# Editing a minibinder against Thermus thioredoxin

Target, thioredoxin from Thermus: MYVYRVLQAALLSLLALAWAQADFGRWYPYSEALALGERWGRMVVVYFHSPACPYCDQMNTFVLSDPRVEALLRERYVVASVNTYTPEGQALARRYRVPGTPTFVFLALRKGAWEEVGRIFGSRPRTEFLAELQKMCAKGGACE

Starting binder, 63 residues: MLTVLDLDGDEWEGRVLRFEIKEVNGKPVLYVVLRVRRSDGAERIARRMVMSEEMLRKVLAAL

Folding the sequences together gives this model.
């Protein structure tokens, strides 16, 4: 009986690990990203993008999916995906005074409020973007 | 075969997976979805807006 319970717990734990890994490195709606950032104790990067944006296509394909960039995003951030061609995305772009896409706004939770600690306007090659992620993580106090 | 250049200057060889049509500002916009592969074996899924008849013809020839 005890061995049976241990085996059941191990199986359930493996299923939970699979679900947890599926949540890391994925992109979330804005409100969910903030909730997860608070829950997981991570910074939020708000990614403003649009469908008619060749530099967004470059970022999505080659920079944000680069293994080193993806790993750092998965480990130290929650990514909020904001399509500026939706009503919510337009409102958020105005709220954050976003001039165009791609734009990355970096938020850290300080004293119960999300504060902007920096931003990137425009696209970057993957090595530069990785360095910016490391810099913003240090500024937010999340890279220990 | 389609060649895609990334922001770091690497070349990727693309194969067409499908086309997508998205409405942008009330107008249809055609995208090609590619599987792209670098010489070291790295692979990505790329979406590229088809911006001209010439580009469309190149994409269709690569099917």
């Amino acid at each position: 009986m005890y061995v049976y319970r241990v085996l059941q717990a191990a199986l359930l734990s493996l299923l939970a690990l699979a679900w947890a890994q599926a949540d890391f490195g994925r992109w979330y709606p804005y409100s969910e990203a903030l909730a997860l950032g608070e829950r997981w104790g991570r910074m939020v990067v708000v990614y403003f993008h649009s469908p008619a944006c060749p530099y967004c296509d470059q970022m999505n394909t080659f920079v944000l999916s680069d293994p080193r960039v993806e790993a750092l995003l998965r480990e130290r951030y929650v990514v909020a995906s904001v399509n500026t061609y939706t009503p919510e995305g337009q409102a958020l772009a105005r709220r954050y005074r976003v001039p165009g896409t791609p734009t990355f706004v970096f938020l850290a939770l300080r004293k119960g409020a999300w504060e902007e600690v920096g931003r990137i306007f425009g696209s970057r090659p993957r090595t530069e973007f990785l360095a910016e992620l490391q810099k913003m993580c240090a500024k937010g106090g999340a890279c220990e | 075969m389609l060649t895609v250049l990334d922001l770091d200057g690497d070349e990727w060889e693309g194969r067409v997976l499908r086309f997508e049509i998205k409405e942008v500002n009330g107008k249809p916009v055609l995208y090609v979805v590619l599987r792209v592969r670098r010489s070291d074996g790295a692979e990505r899924i790329a979406r590229r807006m088809v911006m001209s008849e010439e580009m469309l013809r190149k994409v269709l020839a690569a099917l």

The site includes a helical stretch of the target bearing D57, Q58, T61 and F62, loop residues P51, A52 and Y85, and a segment from S123 to T127. The binder meets it with four strands and their loops. All structures and binding effects here come from computational prediction, not from experiment.

Each mutant is built on the reference, the best design so far, and compared with it. Residues belong to the binder unless assigned to the target.

## L7F+Y31F

Loop residue L7 lies against target Q58, R124 and P125, with a backbone hydrogen bond to Q58. On strand 3, Y31 hydrogen-bonds to the target backbone at P51 and A52. Does L7F+Y31F impair predicted binding?

Result: Yes, predicted binding is impaired, and no reliable pose emerges. Losing the tyrosine hydroxyl or enlarging residue 7 could be responsible.

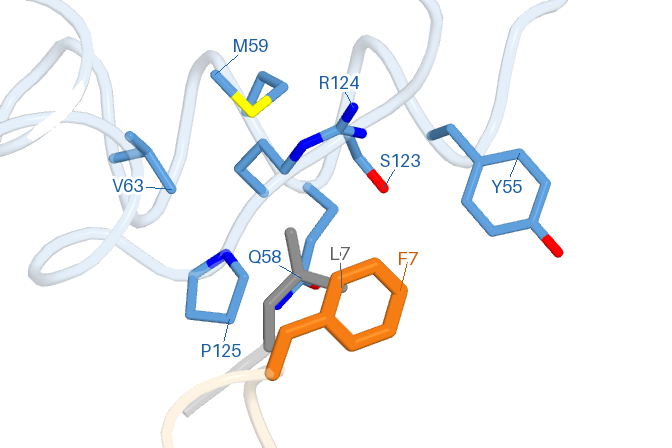
L7F, with the old side chain gray, the new one orange, and target residues including Q58, R124 and P125 blue. Throughout, dashed lines are the polar contacts of just the one model drawn; the text goes by what most predictions agree on, which may be fewer bonds.

## V29F

V29, on strand 3, has no consistent target contact. Does V29F weaken or strengthen the modelled association?

Result: It greatly weakens the modelled association, leaving the binder's placement uncertain. Contacts do not explain this; the ring may disturb the binder's own packing.

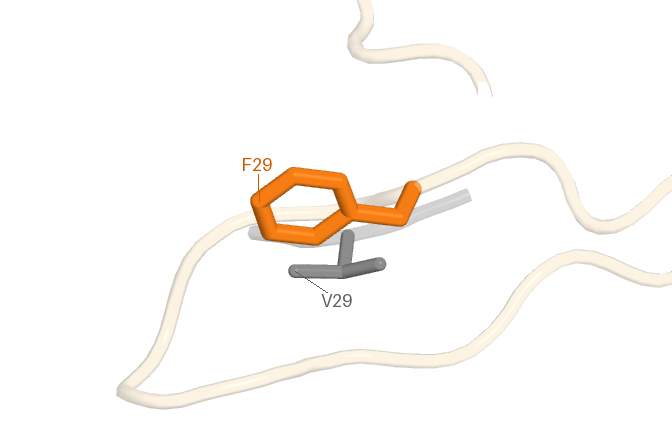
V29F laid onto the reference pose, with no target residue near enough to draw.

## W12F+R44T

W12, on strand 2, rests on target F62. R44, on strand 4, touches target T61 and hydrogen-bonds to target S65. Is the effect of W12F+R44T on computed affinity enhancing, neutral or detrimental?

Result: Strongly detrimental to computed affinity, with no dependable pose. Either smaller side chain may fall short of its partners.

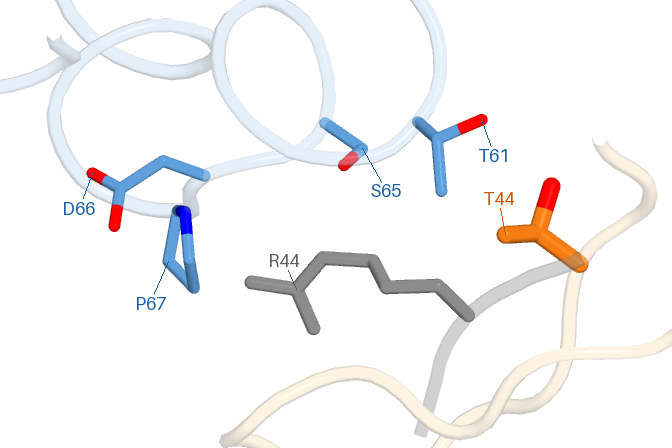
R44T beside target T61, S65, D66 and P67.

## D10P

D10, on strand 2, forms a salt bridge with target R126. Is D10P tolerated without loss of predicted affinity?

Result: No, much predicted affinity is lost, and the complex is poorly defined. Proline removes both the charge and a backbone NH, so it may disrupt the strand as well as the bridge.

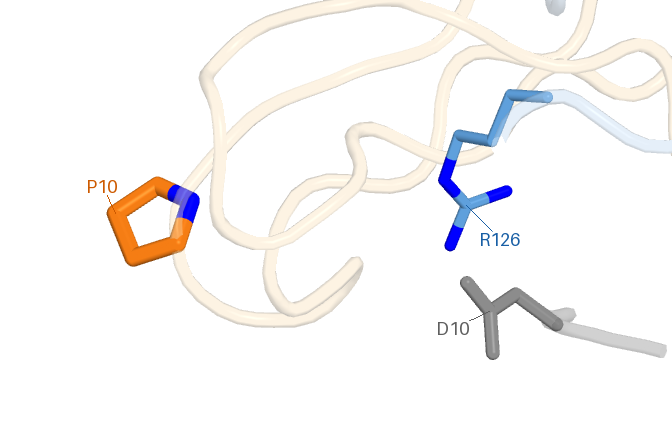
D10P laid onto the reference pose, beside target R126.

## L5I+R47E

L5, on strand 1, hydrogen-bonds through its backbone to target Q58. R47, on strand 4, grazes target D57 and T61. What does L5I+R47E do to expected affinity?

Result: Expected affinity is about unchanged. I5 keeps the backbone bond, E47 skims target D57, and N25 gains a hydrogen bond to the backbone of target Y85. Neither edited side chain seems to contribute much. The starting design remains the reference.

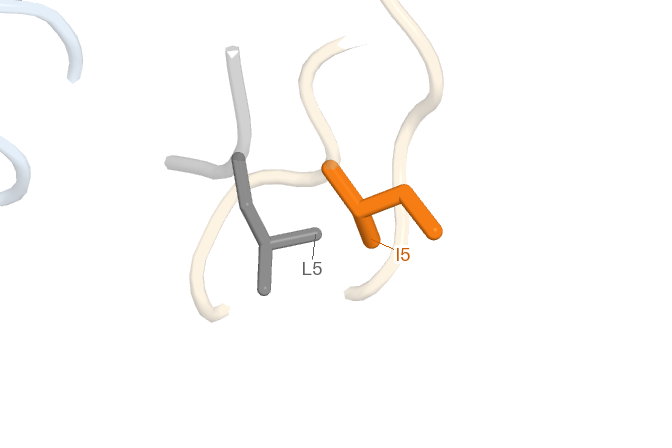
L5I, with the old binder laid onto the new pose and no target residue near enough to draw.

## M49Y

M49, on strand 4, sits against target A52. Is M49Y predicted to bind less or more avidly than the reference?

Result: Far more avidly, by prediction. Y49 touches target A52 and P54 and makes a backbone hydrogen bond to target D57. Aromatic rings often pack well against proline, which may seat this strand better. M49Y is carried forward in the new reference.

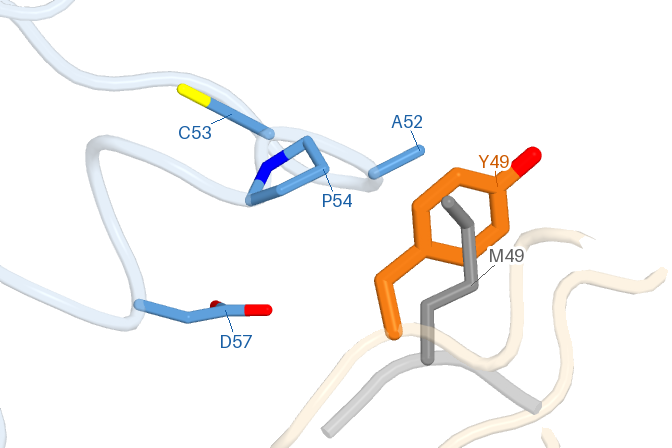
M49Y beside target A52, C53, P54 and D57.

## L5P+V29F

L5 bonds through its backbone to target Q58, while V29 now brushes target A52. Does L5P+V29F impair modelled binding?

Result: Yes, modelled binding suffers severely, with no convincing pose. V29F was already damaging alone and may suffice, though proline could also disturb the backbone bond.

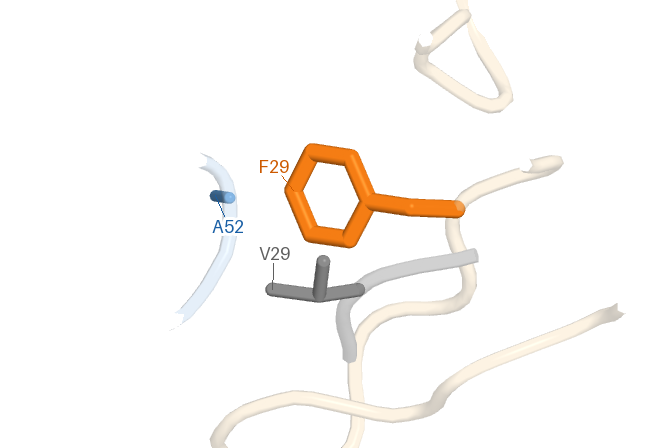
V29F laid onto the reference pose, near target A52.

## L7M+D8N

L7 contacts target Q58 and S123 through P125. Its loop neighbour D8 lies against target P125 and R126, forms a salt bridge with R126, and hydrogen-bonds to target T127 and the R126–T127 backbone. Does L7M+D8N weaken or strengthen the predicted association?

Result: It sharply weakens the predicted association, and the binder cannot be placed reliably. Neutral asparagine cannot form the salt bridge, a plausible cause, but flexible methionine may contribute.

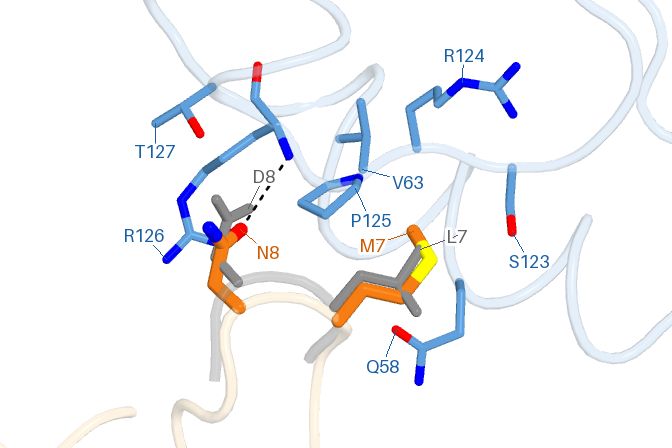
L7M+D8N beside target Q58 and S123 through T127.

## L7F+Y49S

L7 nestles between target Q58 and S123 through P125. Y49 covers target A52 and P54 and bonds to target D57. Is L7F+Y49S enhancing, neutral or detrimental for computed affinity?

Result: Highly detrimental to computed affinity. F7 touches target Y55, Q58, S123 and P125 but loses the backbone bond to Q58. S49 keeps target A52 and adds a hydrogen bond to target D57, yet loses target P54; M51 gains contact with target A52. The new contacts apparently cannot replace the old, though neither edit is isolated.

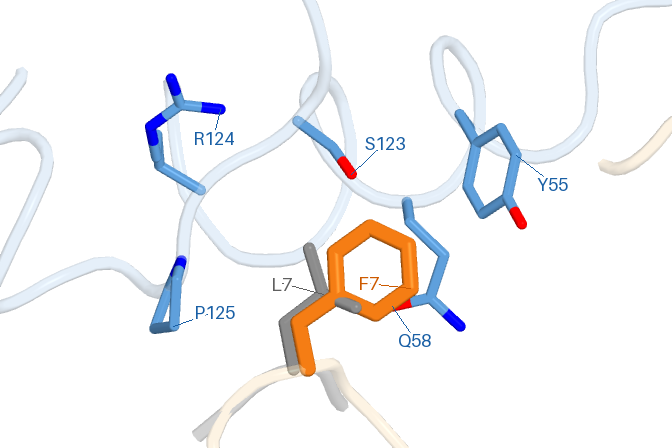
L7F among target Y55, Q58, S123, R124 and P125.

## Y31V+Y49V

Y31 hydrogen-bonds to the backbone of target A52, and Y49 engages target A52, P54 and D57. Is Y31V+Y49V tolerated without loss of expected affinity?

Result: No, expected affinity falls steeply. V31 makes no lasting contact, and V49 retains only target A52. L7 also loses target R124, and M51 loses target P54. The valines probably lack the reach to cover this surface.

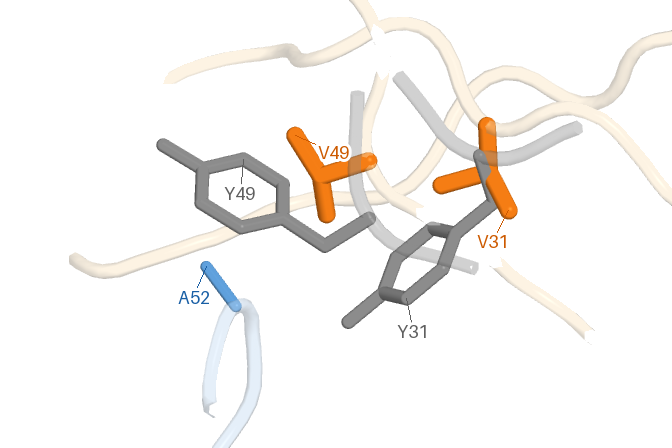
Y31V+Y49V near target A52, with the old binder laid onto the new pose.

## V36T

V36, on strand 3, presses against target F62. What does V36T do to predicted affinity?

Result: It lowers predicted affinity greatly, leaving no trustworthy pose. Threonine has nearly valine's shape, so the likely cost is a hydroxyl in the nonpolar cluster around target F62.

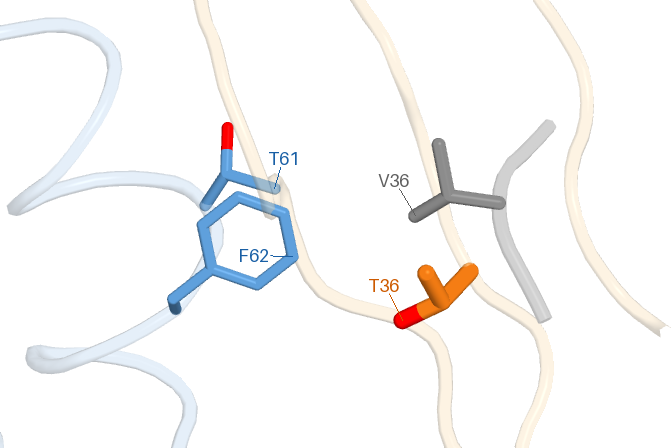
V36T laid onto the reference pose, beside target T61 and F62.

## R47E+R48M

On strand 4, R47 lightly contacts target D57 and T61, and R48 just reaches target D57. Is R47E+R48M expected to bind less or more avidly than the reference?

Result: More avidly, as modelled. M48 settles against target D57 while E47 stays peripheral. L7 gains target Y55, Y49 gains target P51 and M51 gains target A52, although Y31 loses its hydrogen bond. The new packing suggests a closer fit, perhaps through M48, but that edit is not tested alone. Both edits join M49Y in the reference.

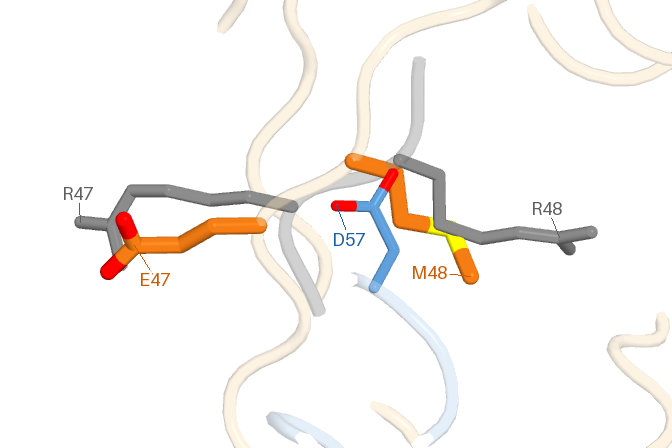
R47E+R48M beside target D57.

## D8Y

D8 lies against target P125 and holds target R126 by both its charge and its backbone. Does D8Y impair computed binding?

Result: Yes, computed binding is badly impaired, and the pose becomes uncertain. As with the mutant containing D8N, the site appears to miss a small, negatively charged side chain.

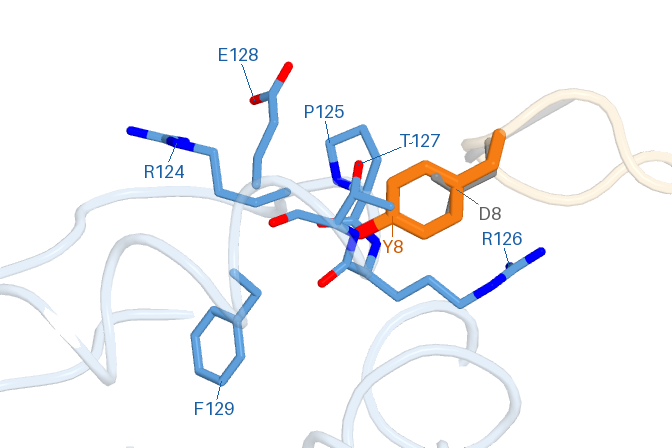
D8Y laid onto the reference pose, beside target R124 through F129.

## D10E+V24Y

On strand 2, D10 pairs with target R126 and V24 touches target P51 and Y85. Does D10E+V24Y weaken or strengthen the modelled association?

Result: It weakens the modelled association, although both positions keep their partners. Y31 regains its bond to target A52 and Y49 trades target P51 for P54, while M48 loses target D57 and M51 loses target A52. The larger side chains may shift the binder, but the contacts give no clear cause.

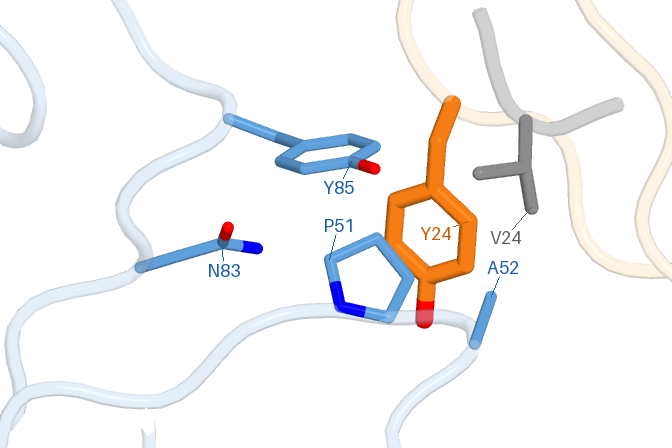
V24Y beside target P51, A52, N83 and Y85.

## R38D+Y49L

R38, on strand 3, sits near the similarly charged target R126. Y49 touches target P51 and A52 and bonds to target D57. Is R38D+Y49L enhancing, neutral or detrimental for predicted affinity?

Result: Very detrimental to predicted affinity, with no well-defined complex. Losing the ring may outweigh any relief of repulsion, or D38 may be unfavorable near the binder's other acids.

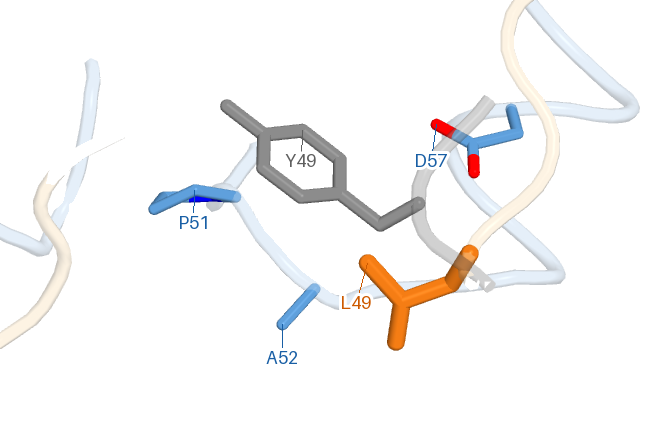
Y49L laid onto the reference pose, beside target P51, A52 and D57.

## D8S+D10N

D8 and D10 both form salt bridges with target R126, and D8 also bonds to its backbone. Is D8S+D10N tolerated without loss of expected affinity?

Result: No, expected affinity drops heavily, and no pose is credible. Both replacements are polar but neutral, suggesting that hydrogen bonding alone is insufficient here.

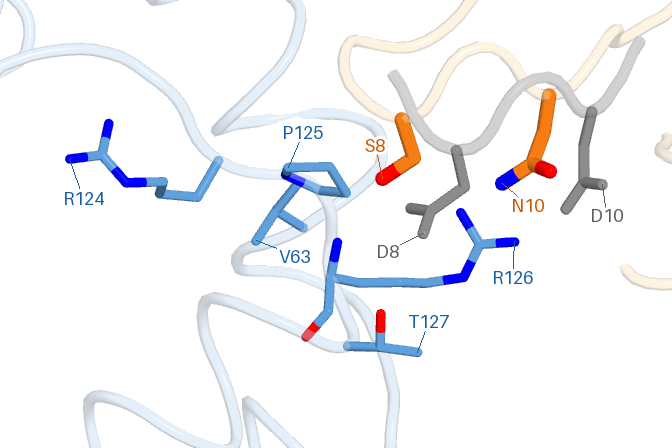
D8S+D10N laid onto the reference pose, near target R124 through T127.

## M49Y+R47E+R48M

The best design carries these three edits. It has a confidently modelled interface and is predicted to bind far better than the start.

Final binder: MLTVLDLDGDEWEGRVLRFEIKEVNGKPVLYVVLRVRRSDGAERIAEMYVMSEEMLRKVLAAL

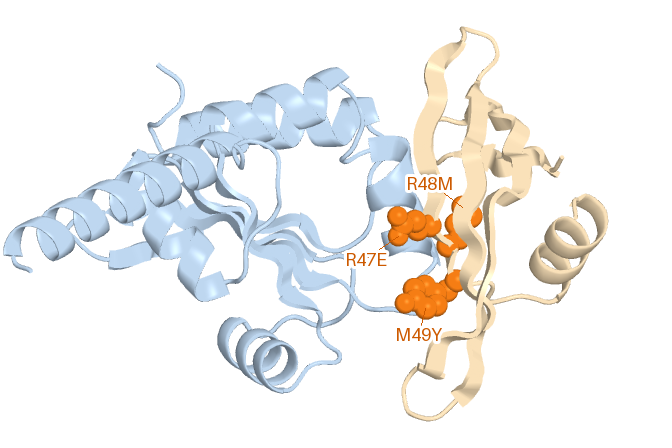
The final complex, with the target pale blue, the binder pale orange and the side chains of M49Y+R47E+R48M as orange spheres.

## What this target wants

The predictions favor tyrosine at binder position 49, covering the target surface from P51 to P54 while its backbone bonds to target D57. This is the only gain isolated to one edit. Mutants with serine, valine or leucine there fare far worse, though each carries a second edit. Next door, M48 and E47 are favored as a pair.

Around target R126, the predictions favor acidic side chains: D6, D8 and D10 supply salt bridges, and D8 also reaches the target backbone. Around target F62 they favor nonpolar packing from V4, W12 and V36, where even the similarly shaped V36T is costly. The roles of V4 and D6 rest on contacts alone. L5 and L7 provide backbone bonds to target Q58, and no mutant replacing L7 matches its reference.

The predictions argue against removing the charge at 8 or 10, putting proline in the strands at 5 or 10, shrinking residue 49, and placing phenylalanine at 29, even though that position hardly meets the target.